# Fitting a nanobody to an HxlR family regulator

A glutamate stood out from a largely nonpolar stretch of helix on the target, an HxlR family transcriptional regulator from Streptomyces. The binder was a 125-residue nanobody. All structures and outcomes here were predicted rather than measured, and real binding may differ.

Target sequence: MLLAHGQAAVHRQDLETLDLVGDKWSMLVIGALAVGDARCSDLDTTIPAISRRMLTLTLKRLQRSGLVDRTAYAEVPPRVEYSLTGLGASLLSAIEPLAAWSAEQRTEIRRHQDAYDMSATRST

Starting nanobody: QVQLVETGGGLVQAGGSLRLSCAASGRNPRFYDYAWFRQAPGTEREFVALIGFYKVTLYADSVKGRFVISRDNDKNMAYLQMNSLKSEDTAIYYCGAARPLLALFDDFLENIDYWGQGTQVTVSS

Predicted complex (target, then binder):
């Protein structure tokens, strides 16, 4: 479903995908699952500063989009594991070049931001 | 669990070349990002280069154009080709393995999951 009239229309699903890519927690979870299946407790330990609530919400969001699978094993106590899907891996491959670009350009972008902020403070 | 072993260090004259190798073993080594760091006596370990799972690369400014990082996923090897070596390149070189998207972190050193033991590179004038 298109979200707008006229020349600026953007497909709604593409906006949701871009929002996901911009979500720090989603990308960290995808990266952690790329190297192997994990329990929620493993991800909580592996991803610094994520709350258990935020991790649970992130996993649900990723599962809803088919990027992560949840498997419940009938054991005592029950064991739940998460895994990266093929779709999740393909998204990771699309993001890797962007991550490298961001790292390479980080200092220059910051320099421009600092200059703008100094100029804006002086003008207002 | 990933184990890393570096080889290829040694003594070389300024202007010369060396190729470092990092052999990875254990669980799913091909899915990790690999990075090289170096540490000279009395200094902190510093980033040299990284190569992602999909072979996208990033270099420290001090080595850009002289060093080339590569990987062979079939052999679970990462390589650092070091050309036009200078005395300031003298250091212990460490291979590190990290979960994908290492480049997104502001501190690469803190986000390495596994380290090798290091290999000495000495560049004489």
């Amino acid at each position: 479903m298109l979200l707008a009239h006229g020349q600026a229309a953007v497909h709604r699903q593409d906006l949701e995908t871009l929002d996901l890519v911009g979500d720090k927690w989603s990308m960290l979870v995808i990266g952690a699952l790329a190297v192997g299946d994990a329990r929620c407790s493993d991800l909580d330990t592996t991803i610094p500063a994520i709350s258990r609530r935020m991790l649970t919400l992130t996993l649900k969001r990723l599962q809803r989009s088919g990027l992560v699978d949840r498997t419940a094993y009938a054991e005592v106590p029950p064991r739940v594991e998460y895994s990266l899907t093929g779709l999740g891996a393909s998204l990771l491959s699309a993001i890797e070049p962007l991550a490298a670009w961001s790292a390479e350009q980080r200092t220059e972008i910051r320099r421009h931001q600092d200059a703008y902020d100094m100029s804006a403070t002086r003008s207002t | 669990q990933v184990q890393l072993v570096e080889t290829g260090g040694g003594l070389v004259q300024a202007g010369g070349s060396l190729r470092l190798s990092c052999a990875a073993s254990g669980r799913n080594p091909r899915f990790y990002d690999y990075a090289w760091f170096r540490q000279a006596p009395g200094t902190e370990r510093e980033f040299v280069a990284l190569i992602g799972f999909y072979k996208v690369t990033l270099y420290a400014d001090s080595v850009k154009g002289r060093f080339v990082i590569s990987r062979d996923n079939d052999k679970n090897m990462a390589y650092l080709q070091m050309n036009s070596l200078k005395s300031e390149d003298t250091a212990i070189y460490y291979c590190g393995a990290a979960r994908p998207l290492l480049a997104l972190f502001d501190d690469f050193l803190e986000n390495i999951d596994y380290w090798g033991q290091g290999t000495q590179v000495t560049v004489s004038s």

Numbering runs sequentially along each chain, not by an antibody scheme. That glutamate, target Glu96, initially accepted hydrogen bonds from the backbone of CDR2, the nanobody's second binding loop. CDR1 lay against target Val35, while CDR3 spanned the helices bearing target Leu28, Leu92 and Arg106. Each variant was built on and compared with the baseline, the best design up to that point.

## F31I+L101R

This variant's engagement with the target likely faded sharply, and it was dropped. In the baseline, binder Phe31 rested on target Val35, and binder Leu101 on target Leu92, Ile95 and Glu96. The variant could not be placed reliably. Burying arginine's charge among nonpolar side chains was a plausible cost.

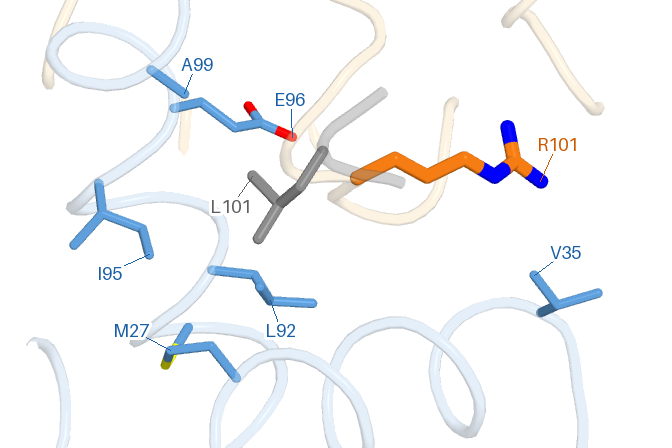
L101R near target Leu92, Ile95 and Glu96, with the old side chain gray, the new one orange and target residues blue. Each close-up shows one of several predicted models, with close polar atoms joined by dashes; some don't hold up in repeat predictions, and the text doesn't count them.

## G52S+L104F

With G52S+L104F in place, the binder was predicted to underperform the baseline, which stayed. In CDR3, Phe104 met target Ala99 as leucine had. In CDR2, Ser52 added a hydrogen bond to target Glu96, as did the backbone of binder Leu101, but binder Phe53 and Tyr54 lost theirs. New hydrogen bonds can come at the expense of existing ones.

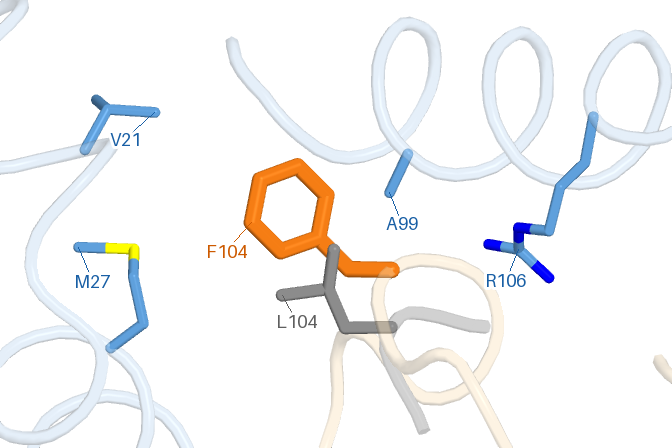
L104F near target Met27, Ala99 and Arg106.

## L58I+L101A+F105P

These substitutions sent predicted binding far below the baseline and were discarded. No dependable complex emerged. Alanine probably underfilled binder Leu101's nonpolar site, while proline may have distorted the backbone through which binder Phe105 bonded to target Arg106. Binder Leu58 had touched target Glu104.

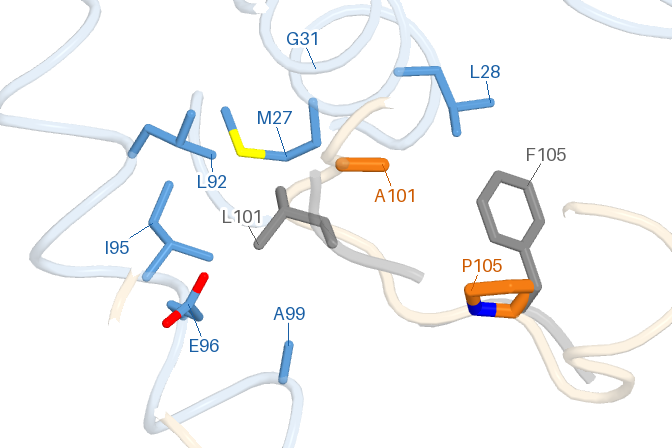
L101A+F105P overlaid on the baseline pose, near target Leu28, Leu92 and Ile95.

## G52R+F105D

G52R+F105D likely disfavored complex formation and was not kept. Its binding geometry was uncertain. Arginine may have crowded target Glu96, which binder Gly52 only grazed, and aspartate removed the binder ring that had covered target Leu28.

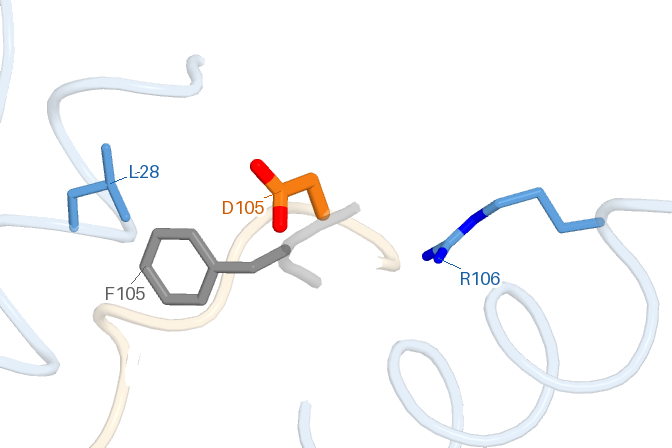
F105D overlaid on the baseline pose, near target Leu28 and Arg106.

## L58V+P100Y

L58V+P100Y was predicted to render the binder much less potent than the baseline and was set aside. CDR3's Pro100 had nestled against target Gly31, Ala34 and Leu92, an approach perhaps too close for tyrosine. Valine also shortened the side chain facing target Glu104. Without a reliable pose, both explanations remained tentative.

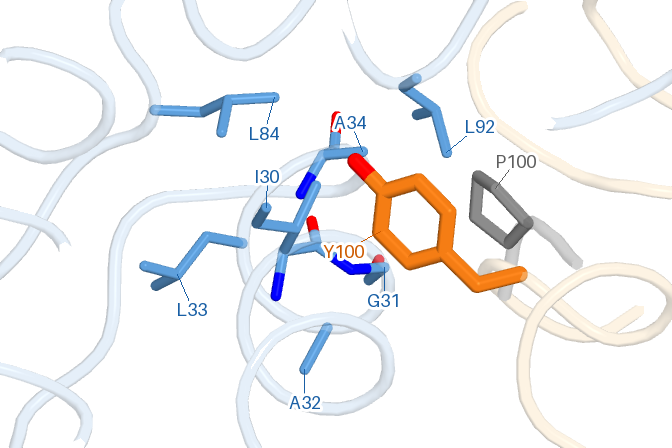
P100Y overlaid on the baseline pose, near target Gly31, Ala34 and Leu92.

## F31A+N111Y

This variant's predicted engagement intensified, and it became the baseline. CDR1's Ala31 still reached target Val35, suggesting that the ring was dispensable. CDR3's Tyr111 met target Pro48, whereas asparagine had lacked a steady partner. Binder Leu101 traded target Glu96 for Met27, and binder Asp106 gained a salt bridge to target Arg106. Either substitution could have driven the gain.

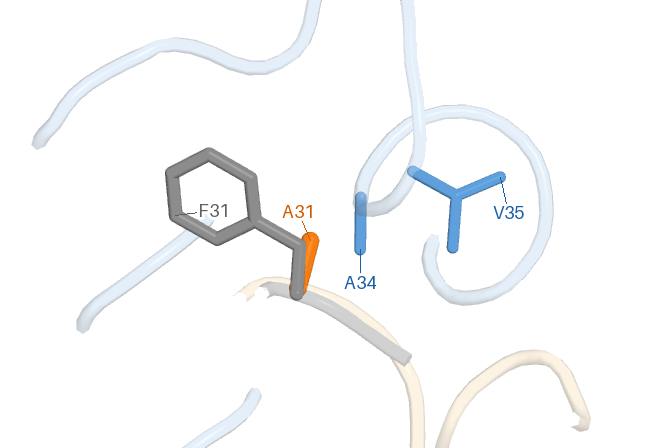
F31A near target Ala34 and Val35.

## L101S+Y111E

With L101S+Y111E, the modelled binder fell far short of the baseline, which was retained. Binder Leu101 had contacted target Met27, Leu92 and Ile95, and binder Tyr111 target Pro48. No trustworthy pose resulted, but polar replacements presumably suited both nonpolar surfaces poorly.

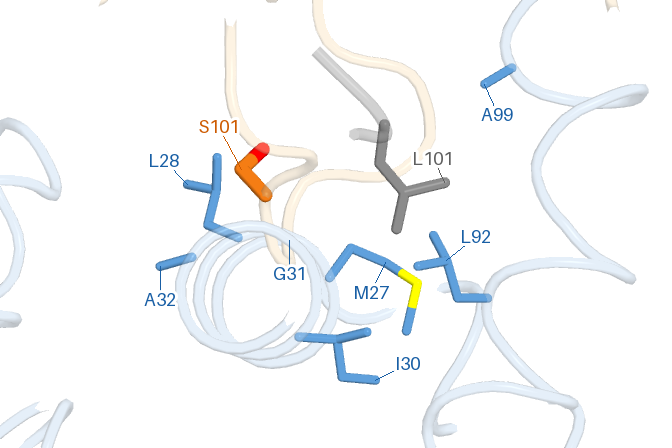
L101S overlaid on the baseline pose, near target Met27 and Leu92.

## L104Y+F105D

L104Y+F105D brought predicted binding down and was rejected. Binder Tyr104 kept the contact with target Ala99 and formed a backbone hydrogen bond to target Arg106. Binder Asp105, however, only brushed that arginine, giving up phenylalanine's contacts with target Lys24 and Leu28. A nearby opposite charge apparently did not repay the lost packing.

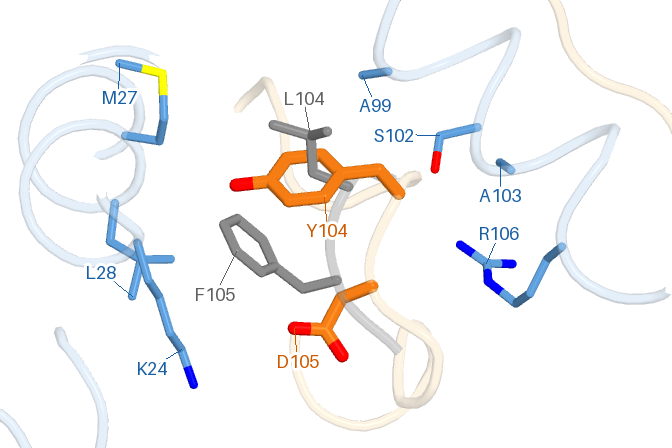
L104Y+F105D near target Lys24, Leu28, Ala99 and Arg106.

## Y54L+L58P

This CDR2 pair likely hindered complex formation, leaving the baseline unchanged. Binder Leu54 kept target Ser93 and added Glu96, but binder Pro58 held only target Ala103, losing Glu104. Binder Val56 also left target Pro97. Proline's restricted backbone may have shifted this segment.

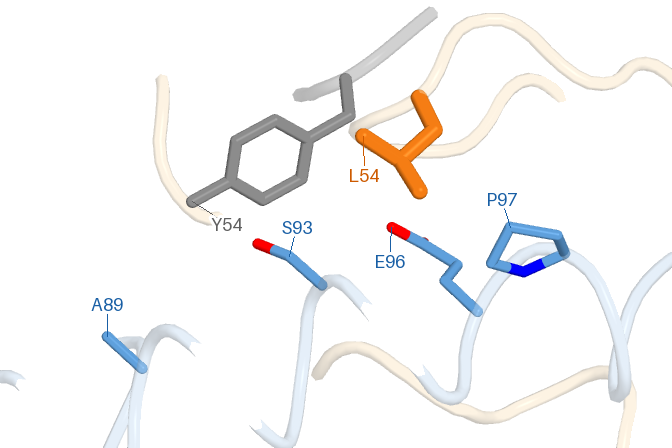
Y54L near target Ser93, Glu96 and Pro97.

## L101K+F105Y

L101K+F105Y was expected to make the binder far less potent and was abandoned. The complex could not be modelled with confidence. Lysine brought charge to the position facing target Met27, Leu92 and Ile95, probably a greater disturbance than adding a hydroxyl to the ring beside target Lys24 and Leu28.

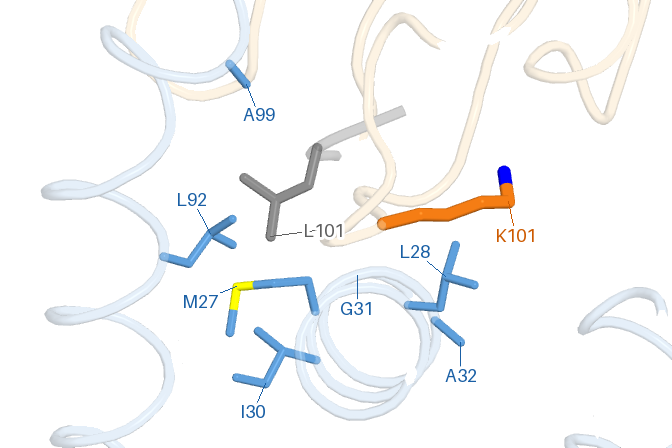
L101K overlaid on the baseline pose, near target Met27 and Leu92.

## L101E+D106N

This variant's predicted engagement dropped steeply, so the baseline stood. No clear pose emerged. Negative charge seemed no more welcome than positive at binder Leu101's nonpolar site. Neutral asparagine also could not sustain binder Asp106's salt bridges to target Arg106 and Arg110.

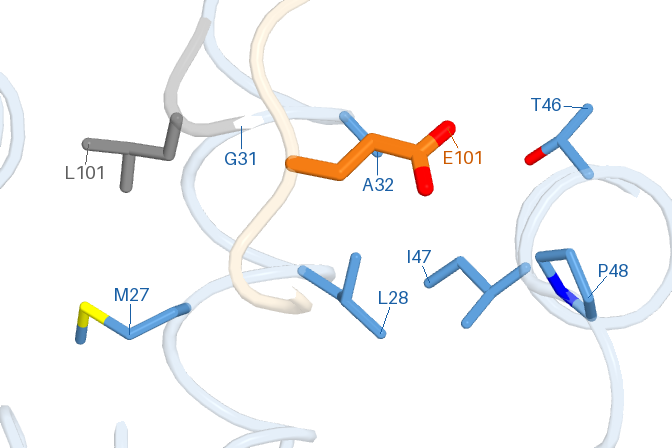
L101E overlaid on the baseline pose, near target Met27, Leu28 and Gly31.

## L102Q+F105L

With L102Q+F105L in place, the binder was predicted to outbind the baseline and replaced it. In CDR3, Gln102 grazed target Leu28, whereas leucine had made no steady contact. Binder Leu105 kept phenylalanine's contact with target Leu28 but not Lys24. These contacts did not explain the gain.

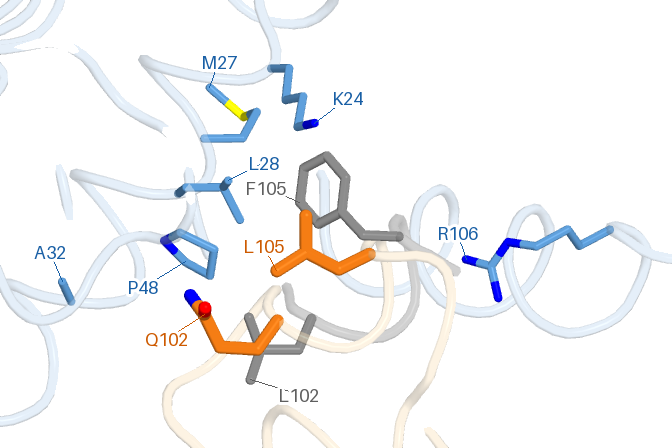
L102Q+F105L near target Lys24 and Leu28.

## F53R+L101F+L104Y

These substitutions moved predicted binding up and were carried forward. Binder Phe53 had only skimmed target Glu96; Arg53 bonded to it through the binder backbone and also hydrogen-bonded to target Ala34's backbone. Binder Phe101 kept target Met27 and Ile95, exchanging Leu92 for Ala99. Binder Tyr104 spread beyond target Ala99 to Glu96, Ala100 and Ala103.

Elsewhere, binder Arg27 and Tyr54 gained hydrogen bonds to the target backbone, while binder Ala103 lost its bond to target Arg106 and binder Tyr111 left target Pro48. Broad rings plausibly covered the alanine-rich helix better, although no substitution was tested alone.

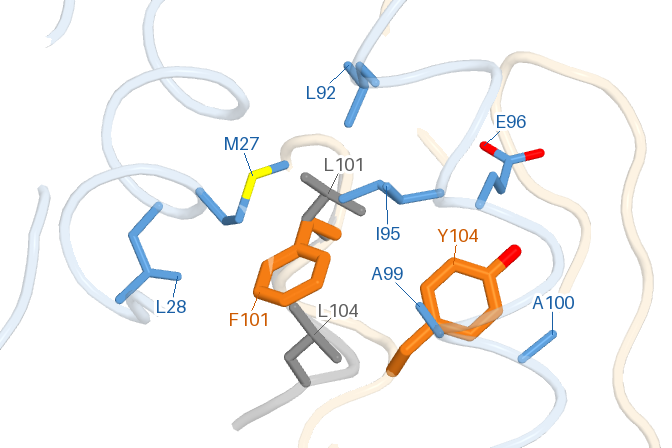
L101F+L104Y near target Met27, Ile95, Ala99 and Ala100.

## P29V+G52M

P29V+G52M likely disfavored complex formation and was dropped. CDR1's position 29 had no steady contact before or after. Unlike glycine, binder Met52 pressed against target Glu96, Ala99 and Ala100, but binder Arg27, Tyr54 and Val56 lost hydrogen bonds to target Asp37, Ala89 and Glu96, respectively. The added bulk may have displaced CDR2.

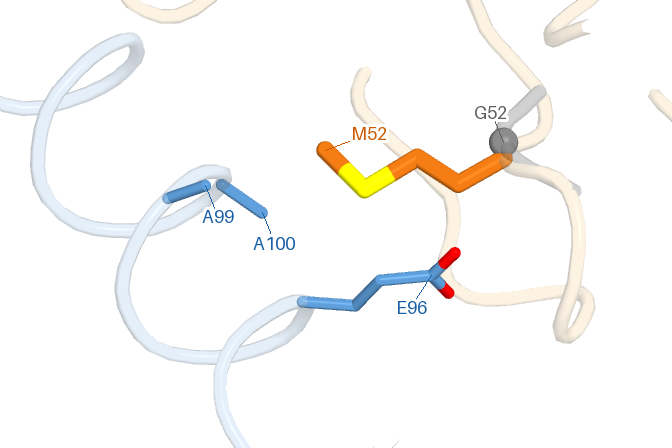
G52M near target Glu96, Ala99 and Ala100.

## G52M+L105S

G52M+L105S was predicted to leave the binder much less potent and was discarded. Binder Met52 made the same contacts, the Tyr54 and Val56 bonds again vanished, and framework Lys64 lost its salt bridge to target Glu104. Binder Ser105 gave up leucine's light touch on target Leu28, perhaps compounding the damage.

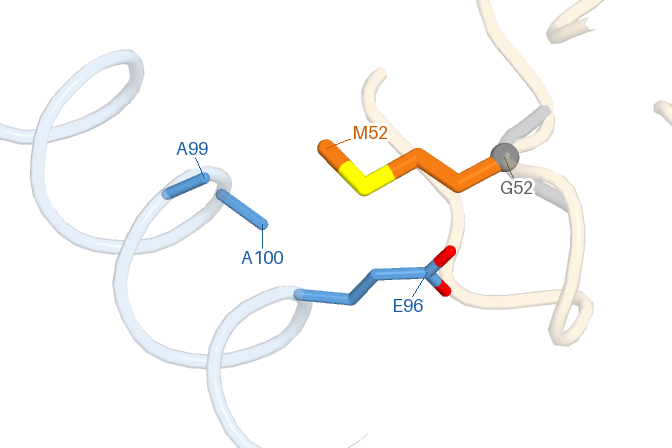
G52M beside target Glu96, Ala99 and Ala100.

## G52M+V56G

This variant's computed engagement faded greatly, and the baseline remained. Binder Met52 leaned on target Glu96 and Ala100. Binder Gly56 kept the backbone bond to Glu96 but lost valine's packing against target Glu96 and Pro97. Binder Phe101 and Gln102 also left target Ala99 and Leu28, suggesting that the disturbance reached CDR3.

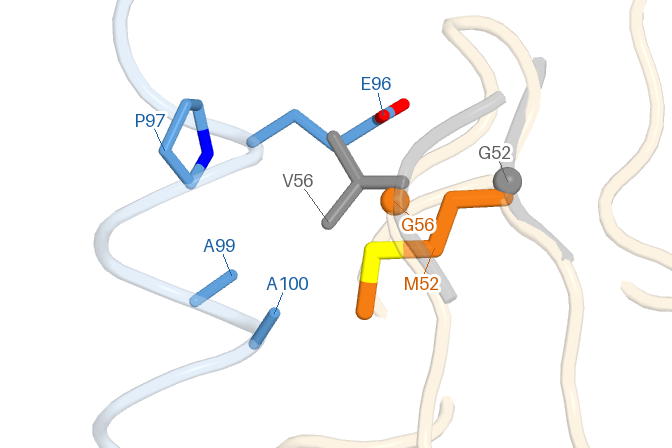
G52M+V56G near target Glu96, Pro97 and Ala100.

## The resulting design

The best design carried F31A+F53R+L101F+L102Q+L104Y+F105L+N111Y. It was predicted to bind far better than the start, with a confidently modelled interface.

Final nanobody: QVQLVETGGGLVQAGGSLRLSCAASGRNPRAYDYAWFRQAPGTEREFVALIGRYKVTLYADSVKGRFVISRDNDKNMAYLQMNSLKSEDTAIYYCGAARPFQAYLDDFLEYIDYWGQGTQVTVSS

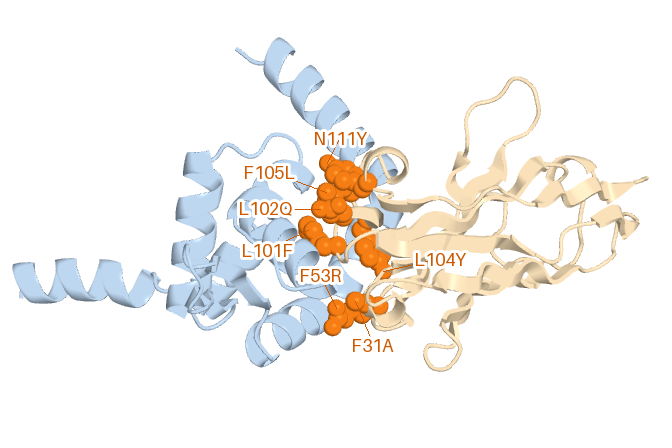
The final complex, with the target pale blue, the binder pale orange and side chains differing from the start as orange spheres.

## What this target wants

Substitutions always came in groups, so these preferences are inferences. In CDR3, the predictions favored a large hydrophobic residue at 101, leucine or phenylalanine, facing target Met27 and Ile95. Around it they favored compact Pro100, Tyr104 along the alanine-rich helix, nonpolar Leu105 near target Leu28, and acidic Asp106 opposite target Arg106.

In CDR2, they favored backbone hydrogen bonds to target Glu96, with binder Gly52 leaving room and Tyr54, Val56 and Leu58 lining the helix. They disfavored variants with a small, polar or charged residue at binder position 101, a side chain at 52, or proline or a polar group at 105.